The surface to be covered here is chemically mixed. Aromatic and aliphatic side chains form greasy patches, while several arginines and a few acidic residues sit close by, so a binder has to bury nonpolar surface without stranding a charge. The target is the RNA-binding PUA-like domain of an rRNA small subunit methyltransferase F from Thermococci, and the binder is a nanobody. Every structure and every binding effect described below was computed; none was measured in the laboratory.

Target sequence: MDVRELLIEQYGYAPDDLVLEVRGKRIYAYKPCELKEEGHEGIYIGAIEKDGIRLTIEGAFIIGPKAEKNVIELDDEKARAWMSGKDVEVGVKGNAWVILKWRNFWLGGGKLVDGVVKNYVPKERRLVL

Starting nanobody, the first incumbent: EVQLVESGGGLVQPGGSLRLSCAASGVTSGPLLMGWFRQAPGKGREFVATHGSIGGLSRTNYADSVKGRFTISRDNAGNSVYLQMNSLRAEDTAVYYCLFLVRDASDPDEQYFYWGQGTQVTVSS

The two are predicted to dock like this:
Amino acid sequence: MDVRELLIEQYGYAPDDLVLEVRGKRIYAYKPCELKEEGHEGIYIGAIEKDGIRLTIEGAFIIGPKAEKNVIELDDEKARAWMSGKDVEVGVKGNAWVILKWRNFWLGGGKLVDGVVKNYVPKERRLVL
Amino acid sequence: EVQLVESGGGLVQPGGSLRLSCAASGVTSGPLLMGWFRQAPGKGREFVATHGSIGGLSRTNYADSVKGRFTISRDNAGNSVYLQMNSLRAEDTAVYYCLFLVRDASDPDEQYFYWGQGTQVTVSS
Repeated sequence: MDVRELLIEQYGYAPDDLVLEVRGKRIYAYKPCELKEEGHEGIYIGAIEKDGIRLTIEGAFIIGPKAEKNVIELDDEKARAWMSGKDVEVGVKGNAWVILKWRNFWLGGGKLVDGVVKNYVPKERRLVL
Repeated sequence: EVQLVESGGGLVQPGGSLRLSCAASGVTSGPLLMGWFRQAPGKGREFVATHGSIGGLSRTNYADSVKGRFTISRDNAGNSVYLQMNSLRAEDTAVYYCLFLVRDASDPDEQYFYWGQGTQVTVSS
């Protein structure tokens, strides 16, 4: 399984200037010189899930600007709802991990299920606020 | 436990300036995204400004209504965000809320948005 090919298939783009390393299900990105230095943790950009690659916000920032598909644009109202922990109804059918774009930000990955992007935050972790 | 506290609100005349601050506690890694929203009486919460900083790449966004008048910034430690508000107008009157996106300290697959309690800004004409 080549993670570059998976990214291109799913989002239409994989970064050319970064080395991609998979550790378990997690994908890390490095500049080539960073592999020789202390703190070579790389940037955690996404995870390989059963049904595709889920991007972190870092992955969405790196891939989103050049992504050719599976990018959902949110208006201000929908972005506010997403940032408040809510699922967001969009007018796009399909079942895929997608990138959420809002203005000049990429808010990370979300799971599109038949017109709704599911919020990833577990309900139990939001009850305090 | 992540908590956000806004400060710096108050009463100001039109044309005046205020500087809002938002300090985070309980954050073990720098926030991925920080921002400000506001809510006037009887209205929904409205976007004002955001700043994201990821691997040295930073991006800033402003609502059209505040471009050129408001400036978002952060401290070097990354646990505080500021909003410099200049040329204030009556329509800027609102409760201002800060927003942080924070990666979970124990699980890098988890990240959460947190909202502050709000600080009142009143621009009286």

Residues are numbered sequentially along each chain. In the starting model, the nanobody's three CDR loops and part of its framework all touched the target. Framework residues F37, F47 and W115 lay on a patch that included the target's R80, M83 and W102, while CDR3 reached toward the target's R26, R54, E58 and R125.

The first candidate carried I54V, a substitution in CDR2. I54 packed on the target's I57, E58 and F61. Put simply, I54V was predicted to make this binder stick to the target more tightly, and it became the incumbent. V54 kept its packing on E58 and F61 but lost I57, and the binder's W115 no longer packed on M83. The contacts do not explain the gain; a slightly smaller side chain may simply have fitted better.

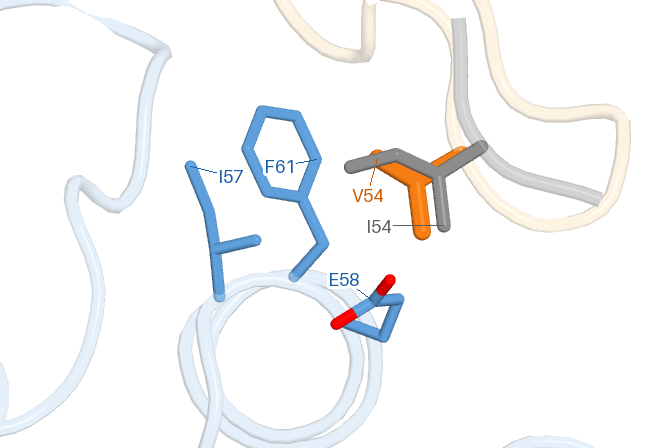
Close-up of I54V, with the old side chain gray, the new one orange, and the target's I57, E58 and F61 blue. In every panel, a dashed line is a polar contact in that particular model; some don't hold up in repeat predictions, and the text doesn't count them.

The next candidate combined D104V + D107T, both in CDR3. D104 formed a salt bridge with the target's R125, while D107 made only marginal contact with R26. With the binder edited by D104V + D107T, binding was expected to be weaker, and the incumbent stayed. Neither new residue held a steady contact with the target. Losing negative charge near the target's arginines is the likely cause, though the pair does not show how much each substitution contributed.

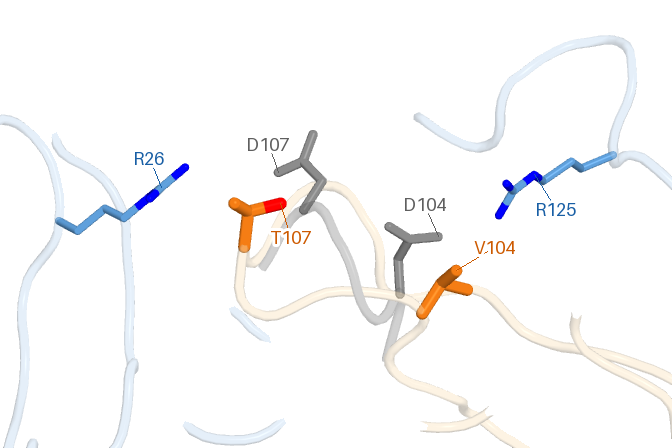
Close-up of D104V + D107T beside the target's R26 and R125.

R103Y came next, also in CDR3. The binder's R103 formed a salt bridge with the target's E58. Versus the incumbent, the R103Y variant was predicted to be much the weaker binder, and it was dropped. Y103 still packed on E58 and hydrogen-bonded to it, and the binder's E110 even gained a salt bridge with the target's R125. These contacts evidently did not compensate, probably because tyrosine lacks the positive charge that had paired with E58.

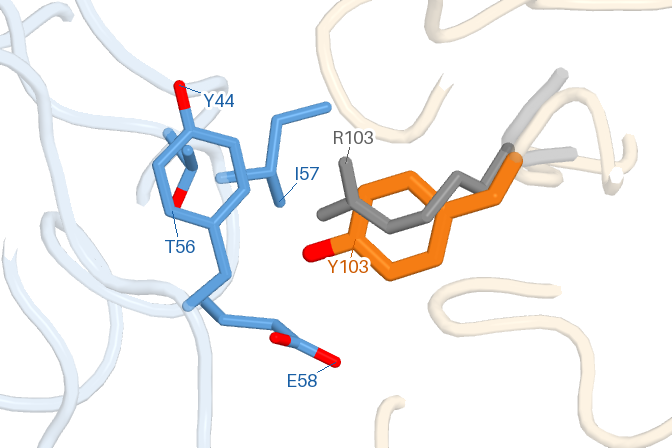
Close-up of R103Y, showing the target's Y44, T56, I57 and E58.

Y114L replaced a tyrosine near the end of CDR3 that hydrogen-bonded to the target's R125. When Y114L was applied, predicted contact with the target persisted at about the same strength, so the incumbent was kept. L114 had no steady contact of its own, but the binder's Q111 gained hydrogen bonds to E58 and to the backbone of I57. Those new polar contacts may have offset the lost one.

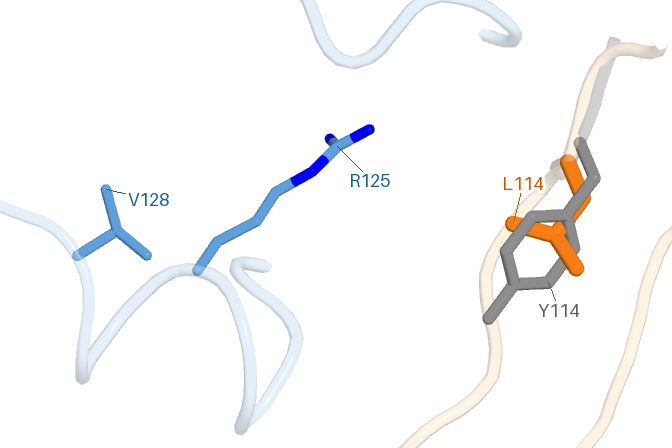
Close-up of Y114L near the target's R125 and V128.

D109E lengthened an acidic side chain in CDR3. D109 formed salt bridges with the target's R26 and R54, and both hydrogen-bonded to and packed on Y44. According to the structural model, D109E left binding to the target about unchanged, and the incumbent stayed. E109 kept all of these contacts and added a salt bridge with K25. Since the charge was preserved, a similar result is reasonable; the extra contact brought no clear predicted benefit.

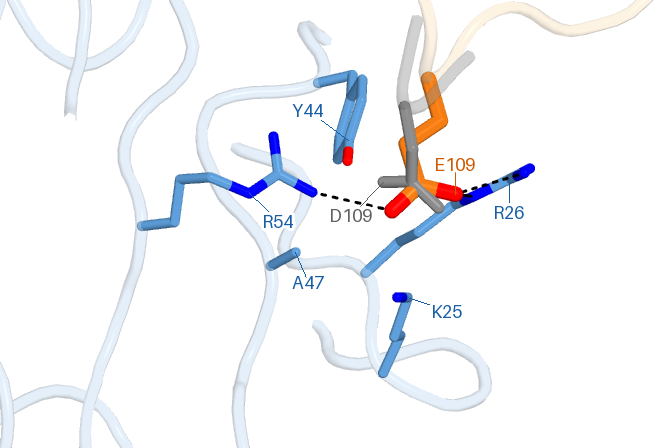
Close-up of D109E among the target's K25, R26, Y44, A47 and R54.

D109W put a large aromatic residue at the same position, in place of the aspartate that engaged R26, R54 and Y44. Put simply, D109W was predicted to make this binder stick to the target less tightly, so it was not carried forward. W109 packed on a broad set of target residues, including Y44, A47, R54, L55 and Y120, but the whole pose shifted. The binder's F37 lost its packing on R80 and M83, and R45 lost its backbone hydrogen bond to R80. The bulk of the indole may have bought local contact at the expense of the framework's.

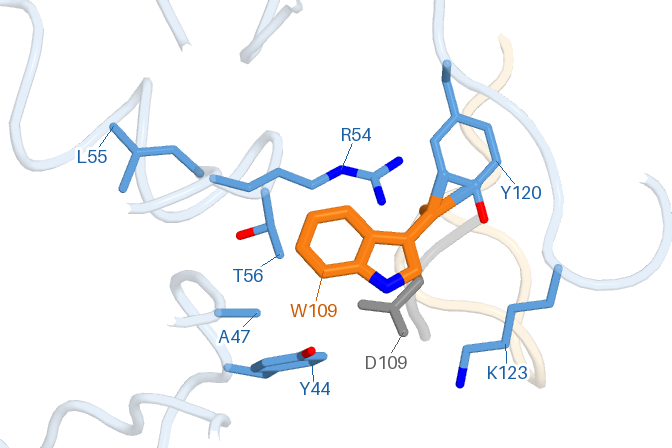
Close-up of D109W with the target's Y44, A47, R54, L55, T56, Y120 and K123.

The following candidate carried T50E + L101Y, one substitution in CDR2 and one in CDR3. T50 packed on the target's W102 and F105, and L101 on I57. With the binder edited by T50E + L101Y, binding was expected to be weaker, and the incumbent remained. E50 kept only F105, while Y101 still packed on I57. The pose shifted, and again the framework contacts of F37 and R45 with R80 were lost. A charged group beside aromatic residues is a plausible cause, but the two substitutions were never separated.

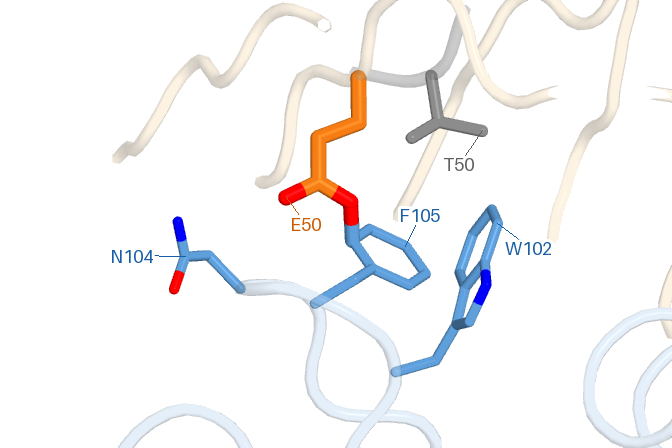
Close-up of T50E beside the target's W102, N104 and F105.

R103F returned to the arginine that formed a salt bridge with the target's E58, this time offering an aromatic ring without a hydroxyl. Versus the incumbent, the R103F variant was predicted to be much the weaker binder, and it was set aside. The model could not settle on a trustworthy placement, so no new contacts can be read from it. Loss of the positive charge opposite E58 is again the simplest explanation.

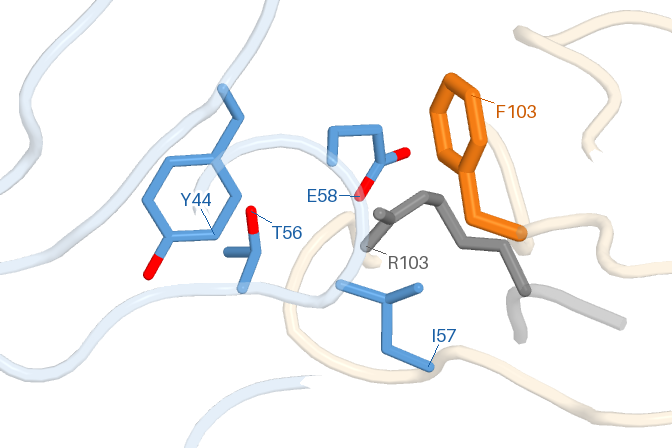
Close-up of R103F, showing the target's Y44, T56, I57 and E58.

Y114V removed the same R125-bonding tyrosine as before, now in favor of a smaller, branched side chain. When Y114V was applied, contact with the target was expected to hold at about the same strength, and the incumbent stayed. V114 made no steady contact. The binder's Q111 once more gained hydrogen bonds to E58 and the backbone of I57, while P108 lost its packing on R26. As with leucine, the polar gains may have balanced the losses.

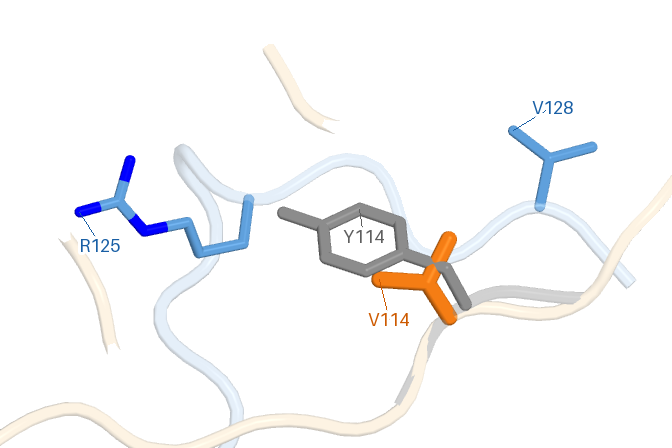
Close-up of Y114V near the target's R125 and V128.

Y114I tested a third aliphatic residue in place of the tyrosine that hydrogen-bonded to the target's R125. According to the structural model, Y114I left binding to the target about unchanged, so it did not displace the incumbent. I114 had no steady contact, and Q111 gained the same two hydrogen bonds. Some packing by the binder's R59, D109 and Y112 disappeared. The hydrogen bond from Y114 to R125 therefore seems to be dispensable in this setting.

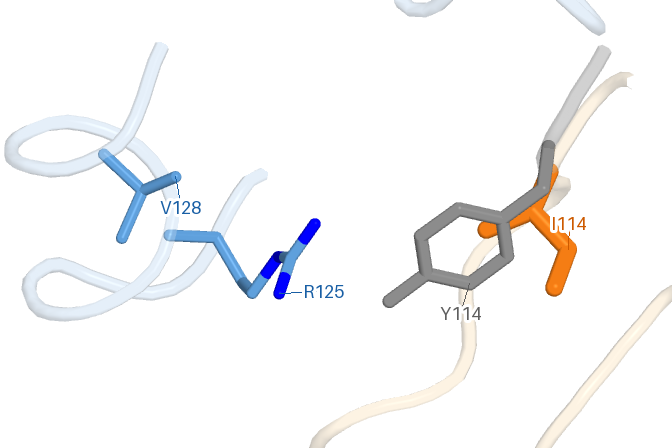
Close-up of Y114I near the target's R125 and V128.

F113K changed a CDR3 phenylalanine that packed on the target's M83. Put simply, F113K was predicted to make this binder stick to the target less tightly, and the incumbent was retained. K113 packed on S84 instead. Elsewhere, the binder's F37 lost W102, Y112 lost P122, and W115 lost its hydrogen bond to the backbone of M83. A charged chain is probably a poor substitute for a nonpolar ring against methionine.

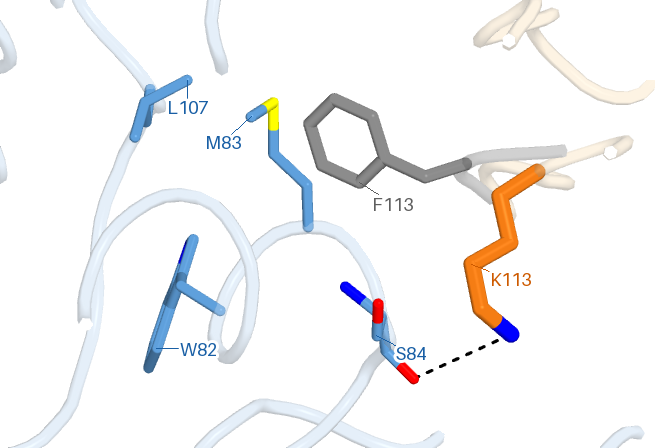
Close-up of F113K around the target's W82, M83, S84 and L107.

V54I + Y112D restored the original CDR2 isoleucine and also altered CDR3. V54 packed on the target's E58 and F61, and Y112 on V121, P122 and R125. With the binder edited by V54I + Y112D, binding was expected to be weaker, and the incumbent stayed. I54 packed on the same two residues as V54, whereas D112 retained only a marginal contact with R125. The first candidate had already favored valine over isoleucine at position 54, so Y112D need not account for the whole drop, and its own share is unknown.

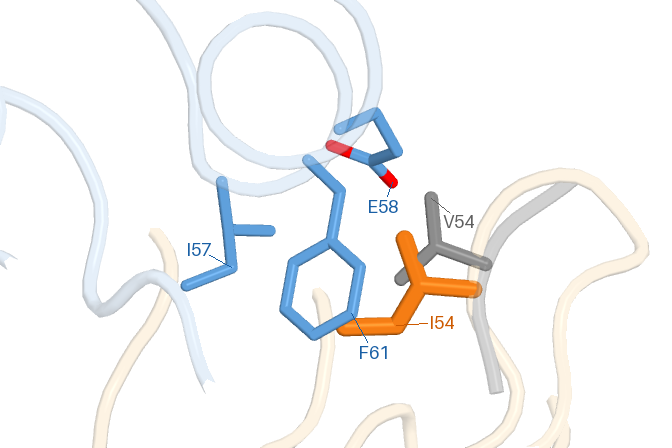
Close-up of V54I against the target's I57, E58 and F61.

V54P placed a proline in CDR2 where valine packed on the target's E58 and F61. Versus the incumbent, the V54P variant was predicted to be much the weaker binder, and it was rejected. No reliable placement emerged, so its contacts are unknown. Proline restricts the backbone, which may have disturbed the loop.

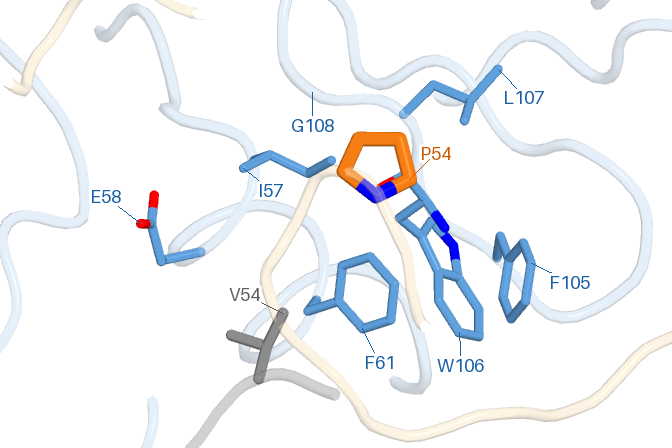
Close-up of V54P, the variant laid onto the earlier design's pose, with the target's I57, E58, F61, F105, W106, L107 and G108.

L32K + D109Y changed CDR1 and CDR3 together. L32 packed on the target's I57 and E58, while D109 held salt bridges with R26 and R54 and contacted Y44. When L32K + D109Y was applied, contact with the target was predicted to strengthen, and the pair was carried forward in a new incumbent. K32 packed on E58, and Y109 on R26 and Y44. The binder's E110 gained a salt bridge with R54, and Q111 a hydrogen bond to E58, although P108 lost its packing on R26 and Y44. E110 may have made up for part of the charge lost at position 109, but the gain belongs to the pair.

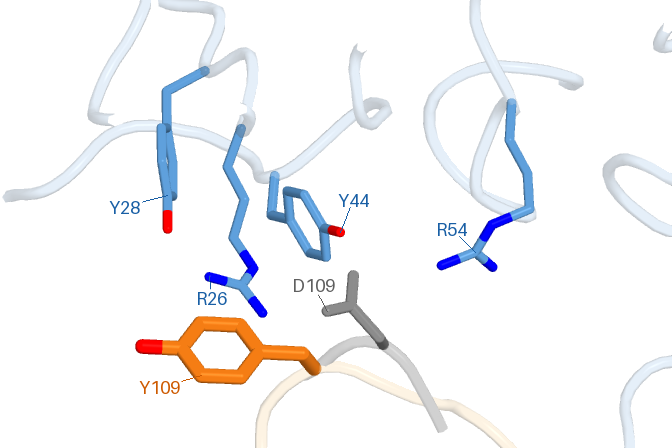
Close-up of D109Y with the target's R26, Y28, Y44 and R54.

D104Y altered the CDR3 aspartate that formed a salt bridge with the target's R125. According to the structural model, D104Y decreased binding to the target by a large margin, and the incumbent held. Y104 found no steady contact, and the pose shifted. The binder's F47 lost D76, Y109 lost R26, and Q111 lost its hydrogen bond to E58. Removing the negative charge that faced R125 is the likeliest cause.

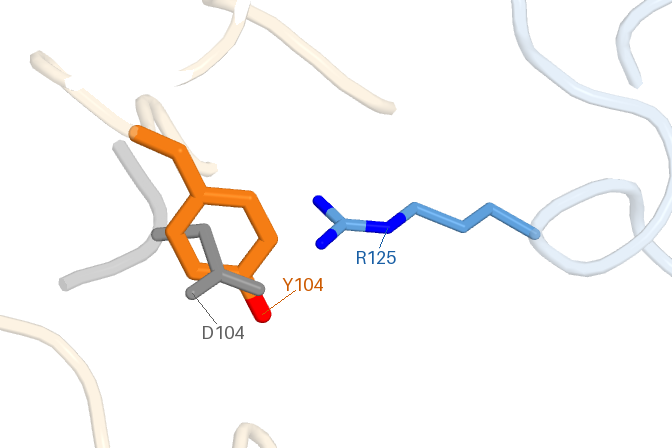
Close-up of D104Y near the target's R125, with the old binder laid onto the new pose.

V54R introduced a long, positively charged side chain at the CDR2 valine, which packed on the target's E58 and F61. Put simply, V54R was predicted to make this binder stick to the target much less tightly, and it went no further. The model gave no dependable placement, leaving the contacts unresolved. Arginine is probably too large and too polar for a spot that a compact nonpolar side chain had filled.

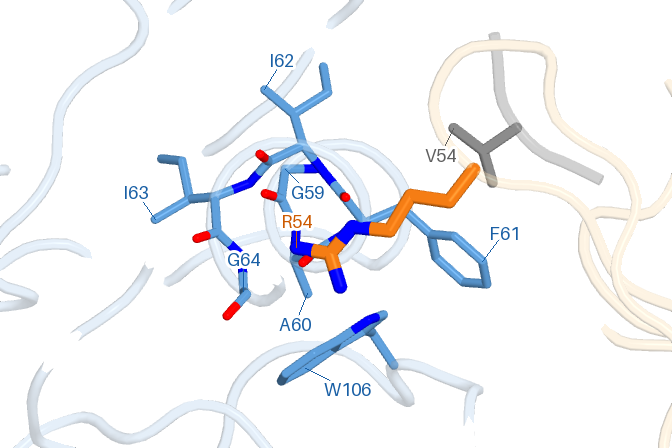
Close-up of V54R, the variant laid onto the earlier design's pose, with the target's G59, A60, F61, I62, I63, G64 and W106.

G55L acted on the neighboring CDR2 residue, a glycine with no steady contact with the target. With the binder edited by G55L, binding was expected to be stronger, and the substitution was carried forward. L55 packed on the target's I43, E58 and I62. The added nonpolar surface, set largely against two isoleucines, probably accounts for the gain.

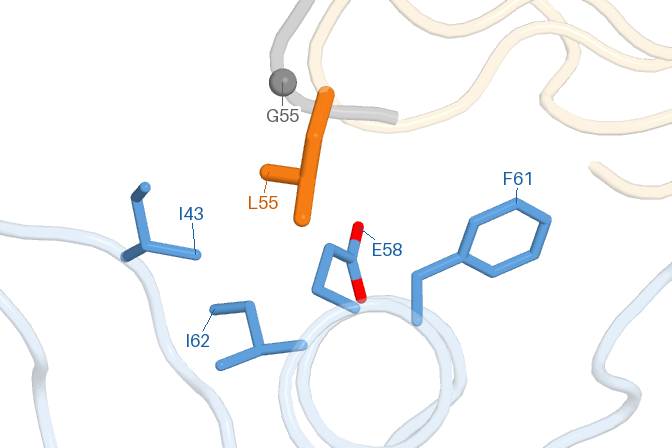
Close-up of G55L against the target's I43, E58, F61 and I62.

That last incumbent is the overall best design. It carries L32K + I54V + G55L + D109Y relative to the start, and its predicted binding is far stronger.

Final nanobody: EVQLVESGGGLVQPGGSLRLSCAASGVTSGPKLMGWFRQAPGKGREFVATHGSVLGLSRTNYADSVKGRFTISRDNAGNSVYLQMNSLRAEDTAVYYCLFLVRDASDPYEQYFYWGQGTQVTVSS

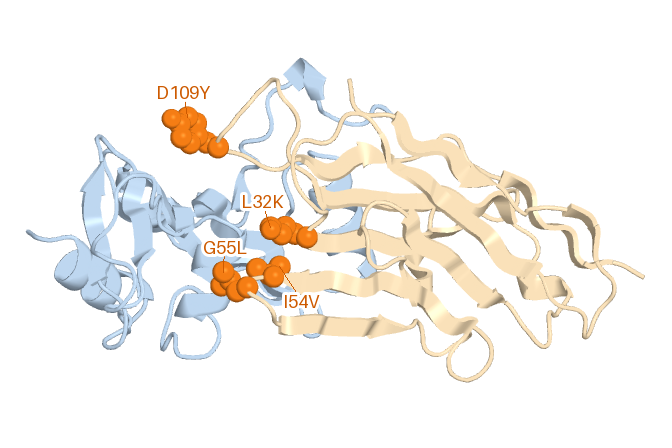
The whole final complex, with the target pale blue, the binder pale orange, and the side chains changed from the start, L32K, I54V, G55L and D109Y, shown as orange spheres.

For this target, the predictions favor a compact nonpolar pair in CDR2. Valine at position 54 was preferred to isoleucine, while proline and arginine there were strongly disfavored. Leucine at 55 added useful packing on the target's I43 and I62, where glycine had offered none.

In CDR3, charge matters at particular places. Aspartate at 104 is worth keeping opposite the target's R125: tyrosine cost a great deal, and valine appeared in a weaker pair. Arginine at 103 was strongly preferred to tyrosine or phenylalanine in an earlier incumbent, though its salt bridge with E58 is absent from the final model's contacts. Position 109 is less strict. Aspartate and glutamate scored alike, tryptophan was worse, and tyrosine succeeded only alongside L32K, so its separate value is unproven. So is that of K32, which has no listed contact in the final model.

Phenylalanine at 113 suits the target's M83 better than lysine does. Y112 packs on V121, P122 and R125 and looks worth retaining, although its replacement by aspartate was tested only together with V54I. T50 and L101 are best left alone until T50E and L101Y are tested separately. Position 114 tolerated leucine, valine and isoleucine, which makes it a candidate for changes made for other reasons.

The framework residues F37, R45, F47 and W115 cover the patch around the target's R80, M83 and W102. They were never substituted, so their importance is inferred from contacts alone. Still, both D109W and T50E + L101Y disturbed that patch and were predicted to bind less well. The predictions therefore favor small nonpolar additions and well-placed charges, and caution against bulky or charged side chains that gain local contact while shifting the whole pose.